# A nanobody on the helical face of a PIN domain

The target is a PIN domain-containing protein from the Microgenomates group, and the binder is a nanobody (VHH).

Target sequence: MKVFLLDSDILMDFFKKKSFAERLLAELYKKGKLATSILSVSELCSGWNKEQTKFFVPLLFDLVDIYFIDKKIAQLAGKFRFEFKKKGINLPVIDTLIASTAIQNKLTLVTRNIKDYPMKELKIYKIPEV

Starting nanobody, the first working design: EVQLQASGGGLVQAGGSLRLSCAASGRTSGLKTFAWFRQAPGKEREFVTAILWSSGNTSYTDSVKGRFTISRDNAKNTVYLEMNSLKPEDTAVYYCATAKFAFFPSPDAADLFDYWGQGTQVTVSS

Backbone model:
Amino acid sequence: MKVFLLDSDILMDFFKKKSFAERLLAELYKKGKLATSILSVSELCSGWNKEQTKFFVPLLFDLVDIYFIDKKIAQLAGKFRFEFKKKGINLPVIDTLIASTAIQNKLTLVTRNIKDYPMKELKIYKIPEV
Amino acid sequence: EVQLQASGGGLVQAGGSLRLSCAASGRTSGLKTFAWFRQAPGKEREFVTAILWSSGNTSYTDSVKGRFTISRDNAKNTVYLEMNSLKPEDTAVYYCATAKFAFFPSPDAADLFDYWGQGTQVTVSS
């Protein structure tokens, strides 16, 4: 069964009730399991006040499985940042940790920001054009 | 497969109240969102309210907020719609719907619901 690791941009659109994001997540749910990184949980919560947090957090945890950062993921992210720095590319820490989470756990990343994820080991879901 | 049976509709005077029921049967495991939609004659089906099964959190369209209340009975796999202060513009066939996906529906999300009831007529006379 495929597991889709949802990036923060996709989940933000979903919680804003964007029709595209609702349809995308419903489609992915039929194809496999939905997940996100603990880092994406933090980013989502940073955009919510107390009342919104009480409302959205139960939905988020009902919607997705959460993947955590372990020692191997941290080391893999460090390796990617080192290798890409030699090519003149400074990968952001958070994006690299999310990518390394997907690679280590053999997940498929779902994101609008494909250009931020140049690692060839990373499987990225092709979001259908409307 | 999931079967939805909506009931409780009828004719009422403006200002009156009704309680609709929607009972789910069959393969009901994993149902996560229940909603009520309505369709008035000559109009498109519109979202009324939804409830997330796990949390009990609810969402309402603006025109019914404060007058309608959705609730659930986990043991009976049943959702209810308490309709108070009914107006002639509430006249419609009311449909319950459910999905195995947790979300609060956008206005155009009717096609994201997997299972639909037959509907129950609500008529509000002036």

## The site

Residues are numbered sequentially along each chain. Structures and verdicts alike come from computation, and nothing here has been measured in a laboratory.

The nanobody sits on a mostly helical patch of the target. One stretch supplies F14, S19, E22, R23, L25, A26 and Y29, with K17 in a loop; the other supplies K54, F55, F56, P58, L59, D62 and L63. The patch is greasy in the middle, with charged residues around it.

In the starting model, CDR3 does most of the work. Binder F101 packs against F14, L25, A26, Y29 and L63, F103 against F14, and F104 against F55 and L59. Around them, S106 and D108 hydrogen-bond to the target, D111 pairs with R23, and L112 packs on E22 and R23. CDR2 adds L52 on L59 and N57 on F55, while K32 in CDR1 reaches the backbone of D62.

Each mutant is compared with the working design, and a swap is carried forward only if the model prefers it.

## The F55 edge and the center of CDR3

The first swap is N57T, in CDR2. The asparagine side chain hydrogen-bonds to the backbone of target F55 and also packs on that residue. The mutant is less likely to bind, by the model. Its predicted placement is too uncertain for new contacts to be read, so the cause is inferred: threonine lacks the amide group that asparagine offers F55.

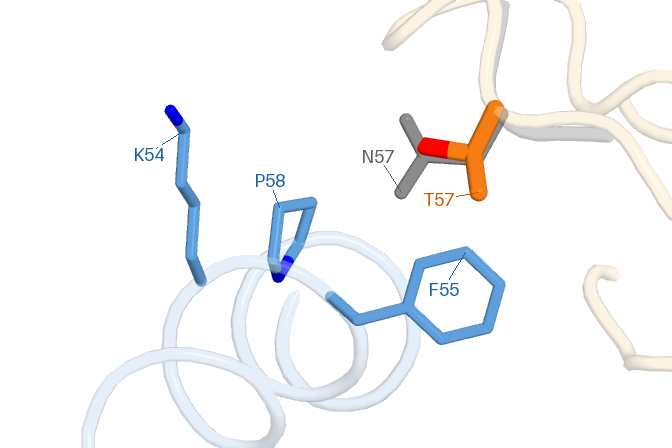
Close-up of N57T, with the old side chain gray, the new one orange, and target residues K54, F55 and P58 blue. In every panel, a dashed line is a polar contact in that particular model; only those that persist from model to model count as bonds in the text.

F101Y adds a single hydroxyl to the CDR3 phenylalanine that packs on F14, L25, A26, Y29 and L63. This mutant is a far poorer predicted binder than the working design, and the model cannot place it reliably. The likely problem is a polar group introduced among mostly greasy neighbors.

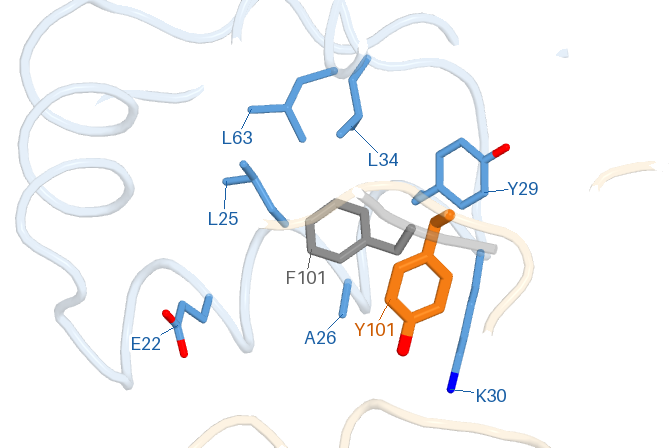
Close-up of F101Y with target residues E22, L25, A26, Y29, K30, L34 and L63.

Further along CDR3, A109M replaces a small alanine that only grazes E22 and R23. By the model, the swap makes binding less likely. No dependable set of new contacts emerges; the longer side chain may simply be too big for a spot that alanine fills lightly.

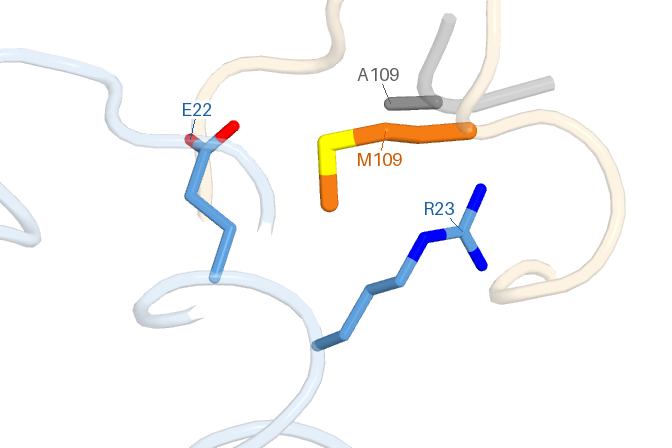
Close-up of A109M with target residues E22 and R23.

F104W exchanges one aromatic residue for a larger one. The phenylalanine packs on F55 and L59. The mutant is much less likely to bind, by the model, and its pose is unreliable. Since aromatic character is kept, the added size is the more plausible culprit.

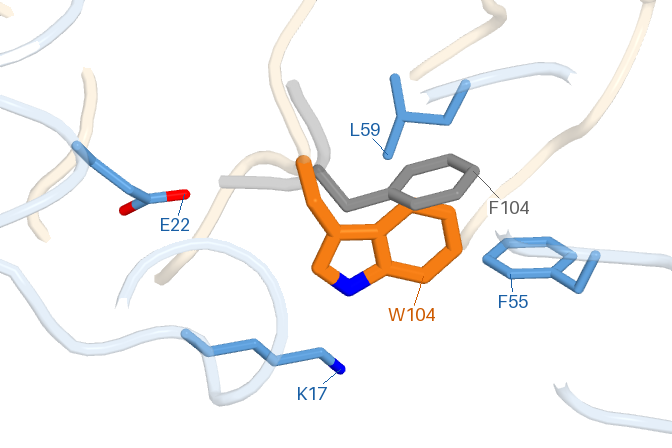
Close-up of F104W with target residues K17, E22, F55 and L59.

F103H puts a more polar ring where phenylalanine packs on F14. Predicted binding falls a long way, and where the histidine would settle is unclear. A polar ring is probably a weaker partner for F14 than a purely greasy one.

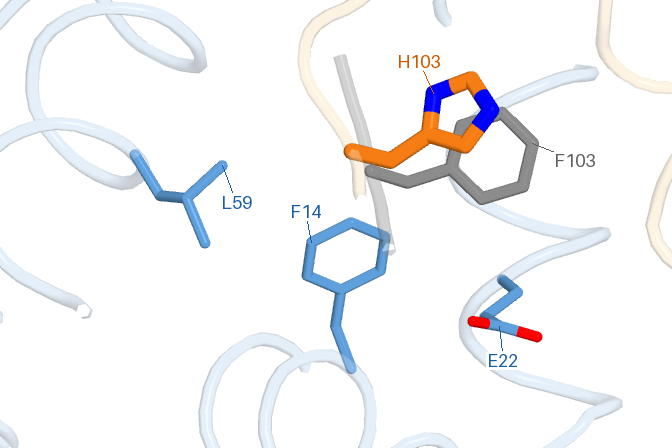
Close-up of F103H with target residues F14, E22 and L59.

S106Y trades a small serine for a bulky tyrosine. The serine makes two kinds of hydrogen bond to E22, one from its backbone and one from its side chain. The model rates the mutant a far poorer binder and gives no trustworthy pose. Tyrosine keeps a hydroxyl, so bulk looks like the likelier difficulty.

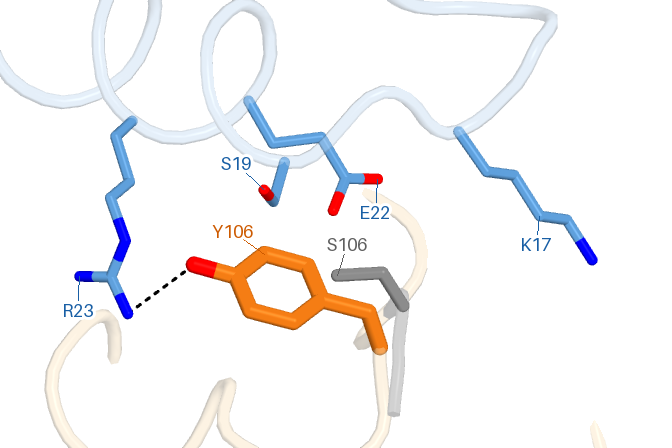
Close-up of S106Y with target residues K17, S19, E22 and R23.

## The charged rim, K17 and R23

Back in CDR2, S59R places a long, positively charged side chain where serine makes only slight contact with K17. The result is a much poorer predicted binder, again without a clear pose. Arginine and lysine carry the same charge, so repulsion is a reasonable guess.

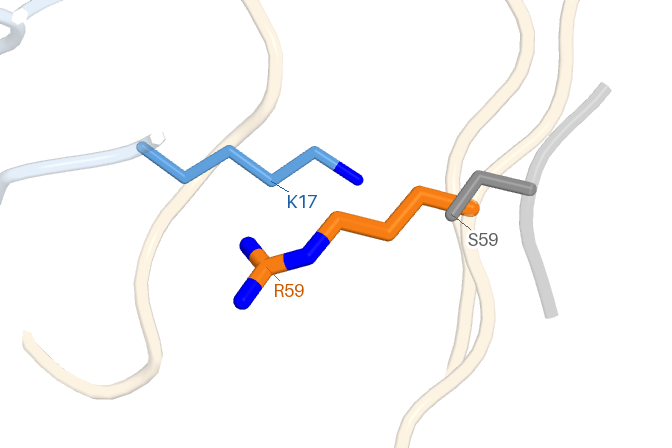
Close-up of S59R with target residue K17.

D111N removes a negative charge while barely changing the side chain's size. The aspartate forms a salt bridge with target R23. Without it, the nanobody is far less likely to bind, by the model, and the interface is no longer predicted with confidence. Loss of the charge pairing is the natural inference.

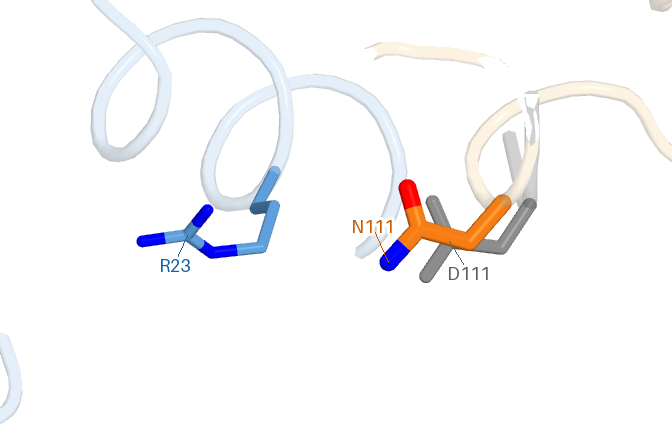
Close-up of D111N with target residue R23.

F103R returns to the phenylalanine on F14, this time with a long, charged replacement. It proves a far poorer predicted binder than the working design, with no reliable contacts to report. A charged group is a poor substitute for a greasy ring against F14, which probably accounts for the drop.

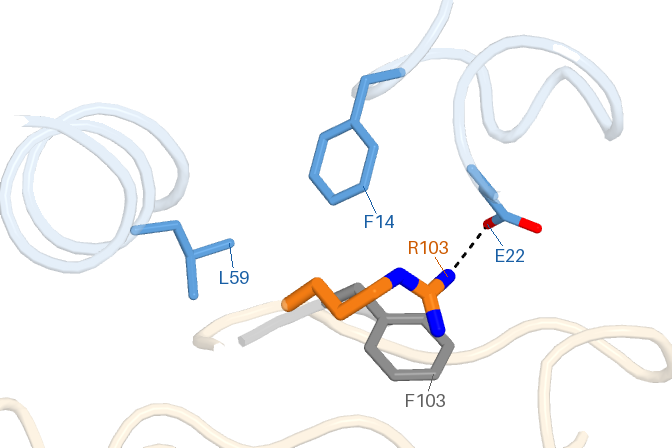
Close-up of F103R with target residues F14, E22 and L59.

F103S tries something small and polar at the same position, in place of the ring that packs on F14. The model marks it down heavily and cannot settle its pose. Serine has too little greasy surface to replace what the phenylalanine gives F14.

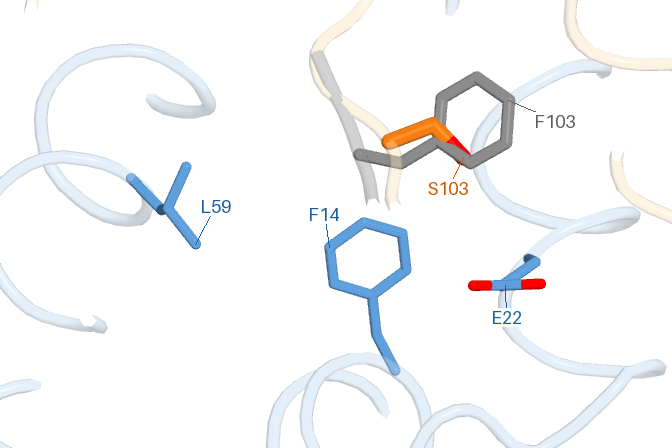
Close-up of F103S with target residues F14, E22 and L59.

D111Q again replaces the aspartate that pairs with R23, now with a neutral side chain that is longer than asparagine. Binding becomes much less likely in the model's view, and no firm new contact can be named. Asparagine and glutamine differ in length but both lack the charge, which points to charge as what matters here.

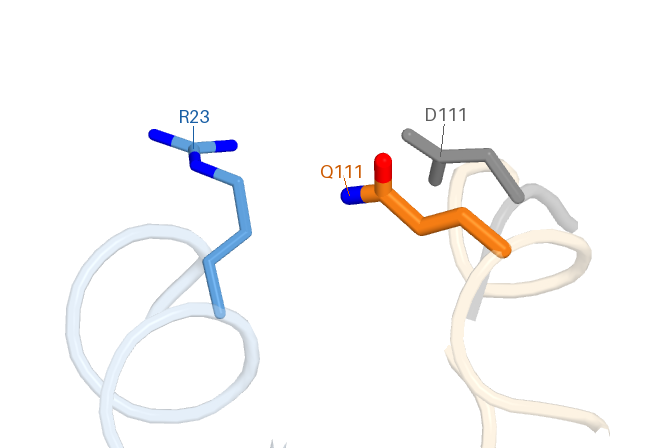
Close-up of D111Q with target residue R23.

A109R puts a long, positive side chain in place of the alanine that lightly touches E22 and R23. This is a far poorer predicted binder, with its pose unresolved. Size may count against it, as it may for methionine, and arginine also brings a positive charge close to R23.

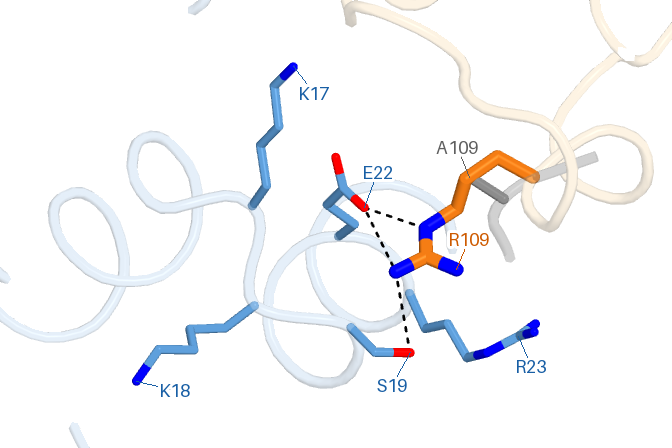
Close-up of A109R with target residues K17, K18, S19, E22 and R23.

## CDR2 beside F55, and the phenylalanines of CDR3

T58A trims a CDR2 threonine that makes only marginal contact with F55. The mutant is far more likely to bind, by the model, and becomes the working design; every later swap is made on top of it. A58 itself still only skims F55. The gains appear elsewhere, with F103 now also packing on E22 and F104 on F56. Those contacts accompany the improvement, but they don't show how losing a few atoms at position 58 produces it.

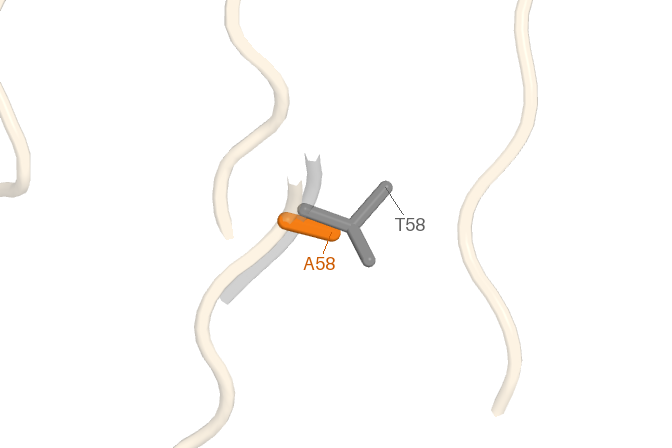
Close-up of T58A, where no target residue is close enough to be drawn.

F103Y, on this new background, keeps the aromatic ring and adds a hydroxyl. The phenylalanine now packs on both F14 and E22. The mutant is a far poorer predicted binder, and its pose is not dependable. Histidine, arginine, serine and tyrosine differ widely in size, but all are more polar than phenylalanine, so added polarity is the shared suspect.

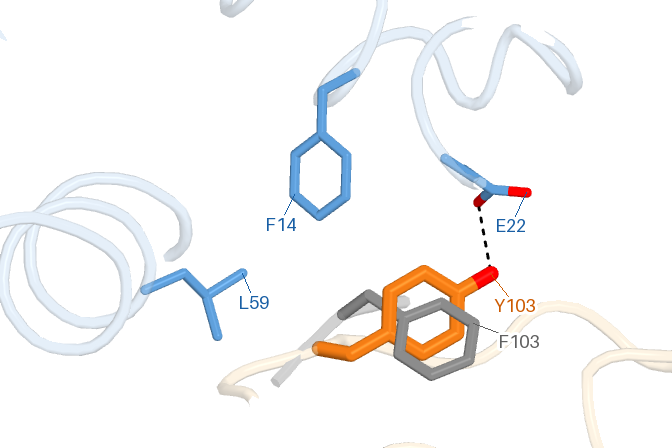
Close-up of F103Y with target residues F14, E22 and L59.

S59F sets a large, uncharged ring at the CDR2 position that lightly touches K17. Predicted binding drops sharply, and the model offers no settled arrangement. Repulsion from K17 cannot explain this one; bulk, which phenylalanine and arginine share, could explain both.

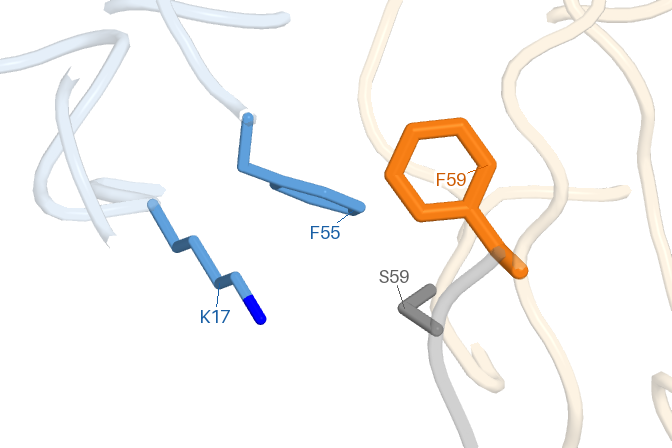
Close-up of S59F with target residues K17 and F55.

F101Y is tested again, now with A58 in place. F101 still packs on F14, L25, A26, Y29 and L63. The mutant remains far less likely to bind than the working design, by the model, with no reliable pose. The hydroxyl seems as unwelcome among these residues as it was before T58A.

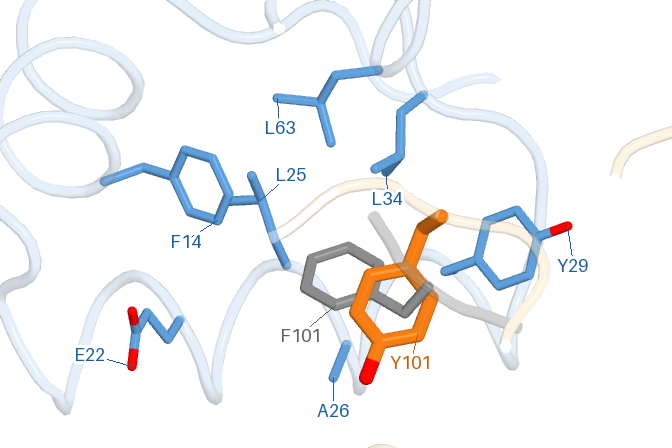
Close-up of F101Y on the T58A background with target residues F14, E22, L25, A26, Y29, L34 and L63.

## Between F101 and F103

A102P changes the small residue between two of the packing phenylalanines. The alanine only brushes F14, L59, D62 and L63. The mutant is a better predicted binder, and the swap joins T58A in the working design. P102 packs on Y29, L59, D62 and L63, so a larger nonpolar surface probably helps. There is one blemish: D108 now lies close to E22, which has the same negative charge.

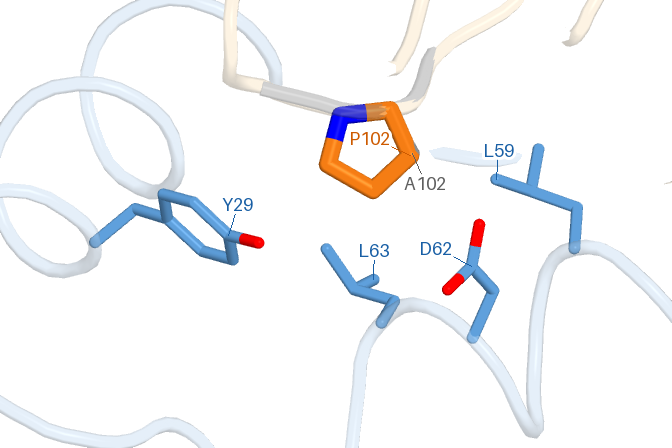
Close-up of A102P with target residues Y29, L59, D62 and L63.

## The final interface

The best design carries T58A and A102P, and it is far more likely to bind than the starting nanobody, by the model.

Final nanobody: EVQLQASGGGLVQAGGSLRLSCAASGRTSGLKTFAWFRQAPGKEREFVTAILWSSGNASYTDSVKGRFTISRDNAKNTVYLEMNSLKPEDTAVYYCATAKFPFFPSPDAADLFDYWGQGTQVTVSS

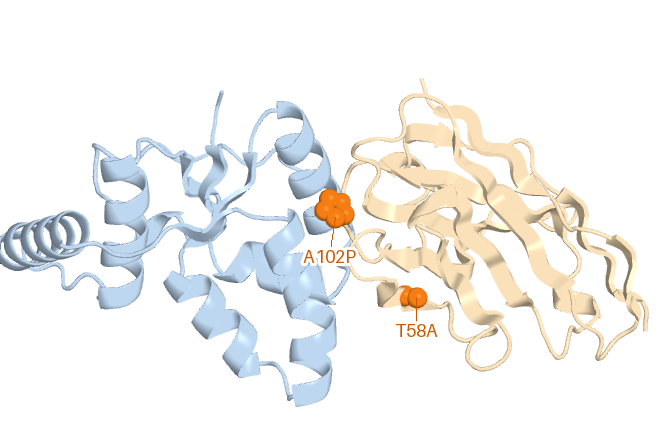
The whole final complex, with the target pale blue, the binder pale orange, and the side chains that differ from the start shown as orange spheres.

Compared with the start, K32 now forms a salt bridge with D62, and S54 hydrogen-bonds to the same residue. The CDR3 phenylalanines keep their places, and D111 still pairs with R23.

## What this target wants from a binder

The predictions favor a greasy CDR3 core facing F14, L25, A26, Y29, L59 and L63. Positions 101 and 103 want phenylalanine: tyrosine does badly at both, and no polar replacement at 103 is tolerated. Position 104 also favors phenylalanine over the larger tryptophan, the only alternative tried there. Proline at 102 adds useful nonpolar contact.

Around that core, the predictions favor a negative charge at 111 to meet R23, since neither neutral stand-in suffices. They favor small residues at 59, 106 and 109, near K17, E22 and R23, and asparagine at 57 to hold F55. Alanine at 58 is strongly preferred to threonine, though the contacts leave the reason open.

What to avoid, then, is polarity among the core phenylalanines, bulk at the small rim positions, and extra positive charge beside K17 or R23. L52, L112, K32 and D108 also touch the target, but none was varied, so their importance remains untested even by the model.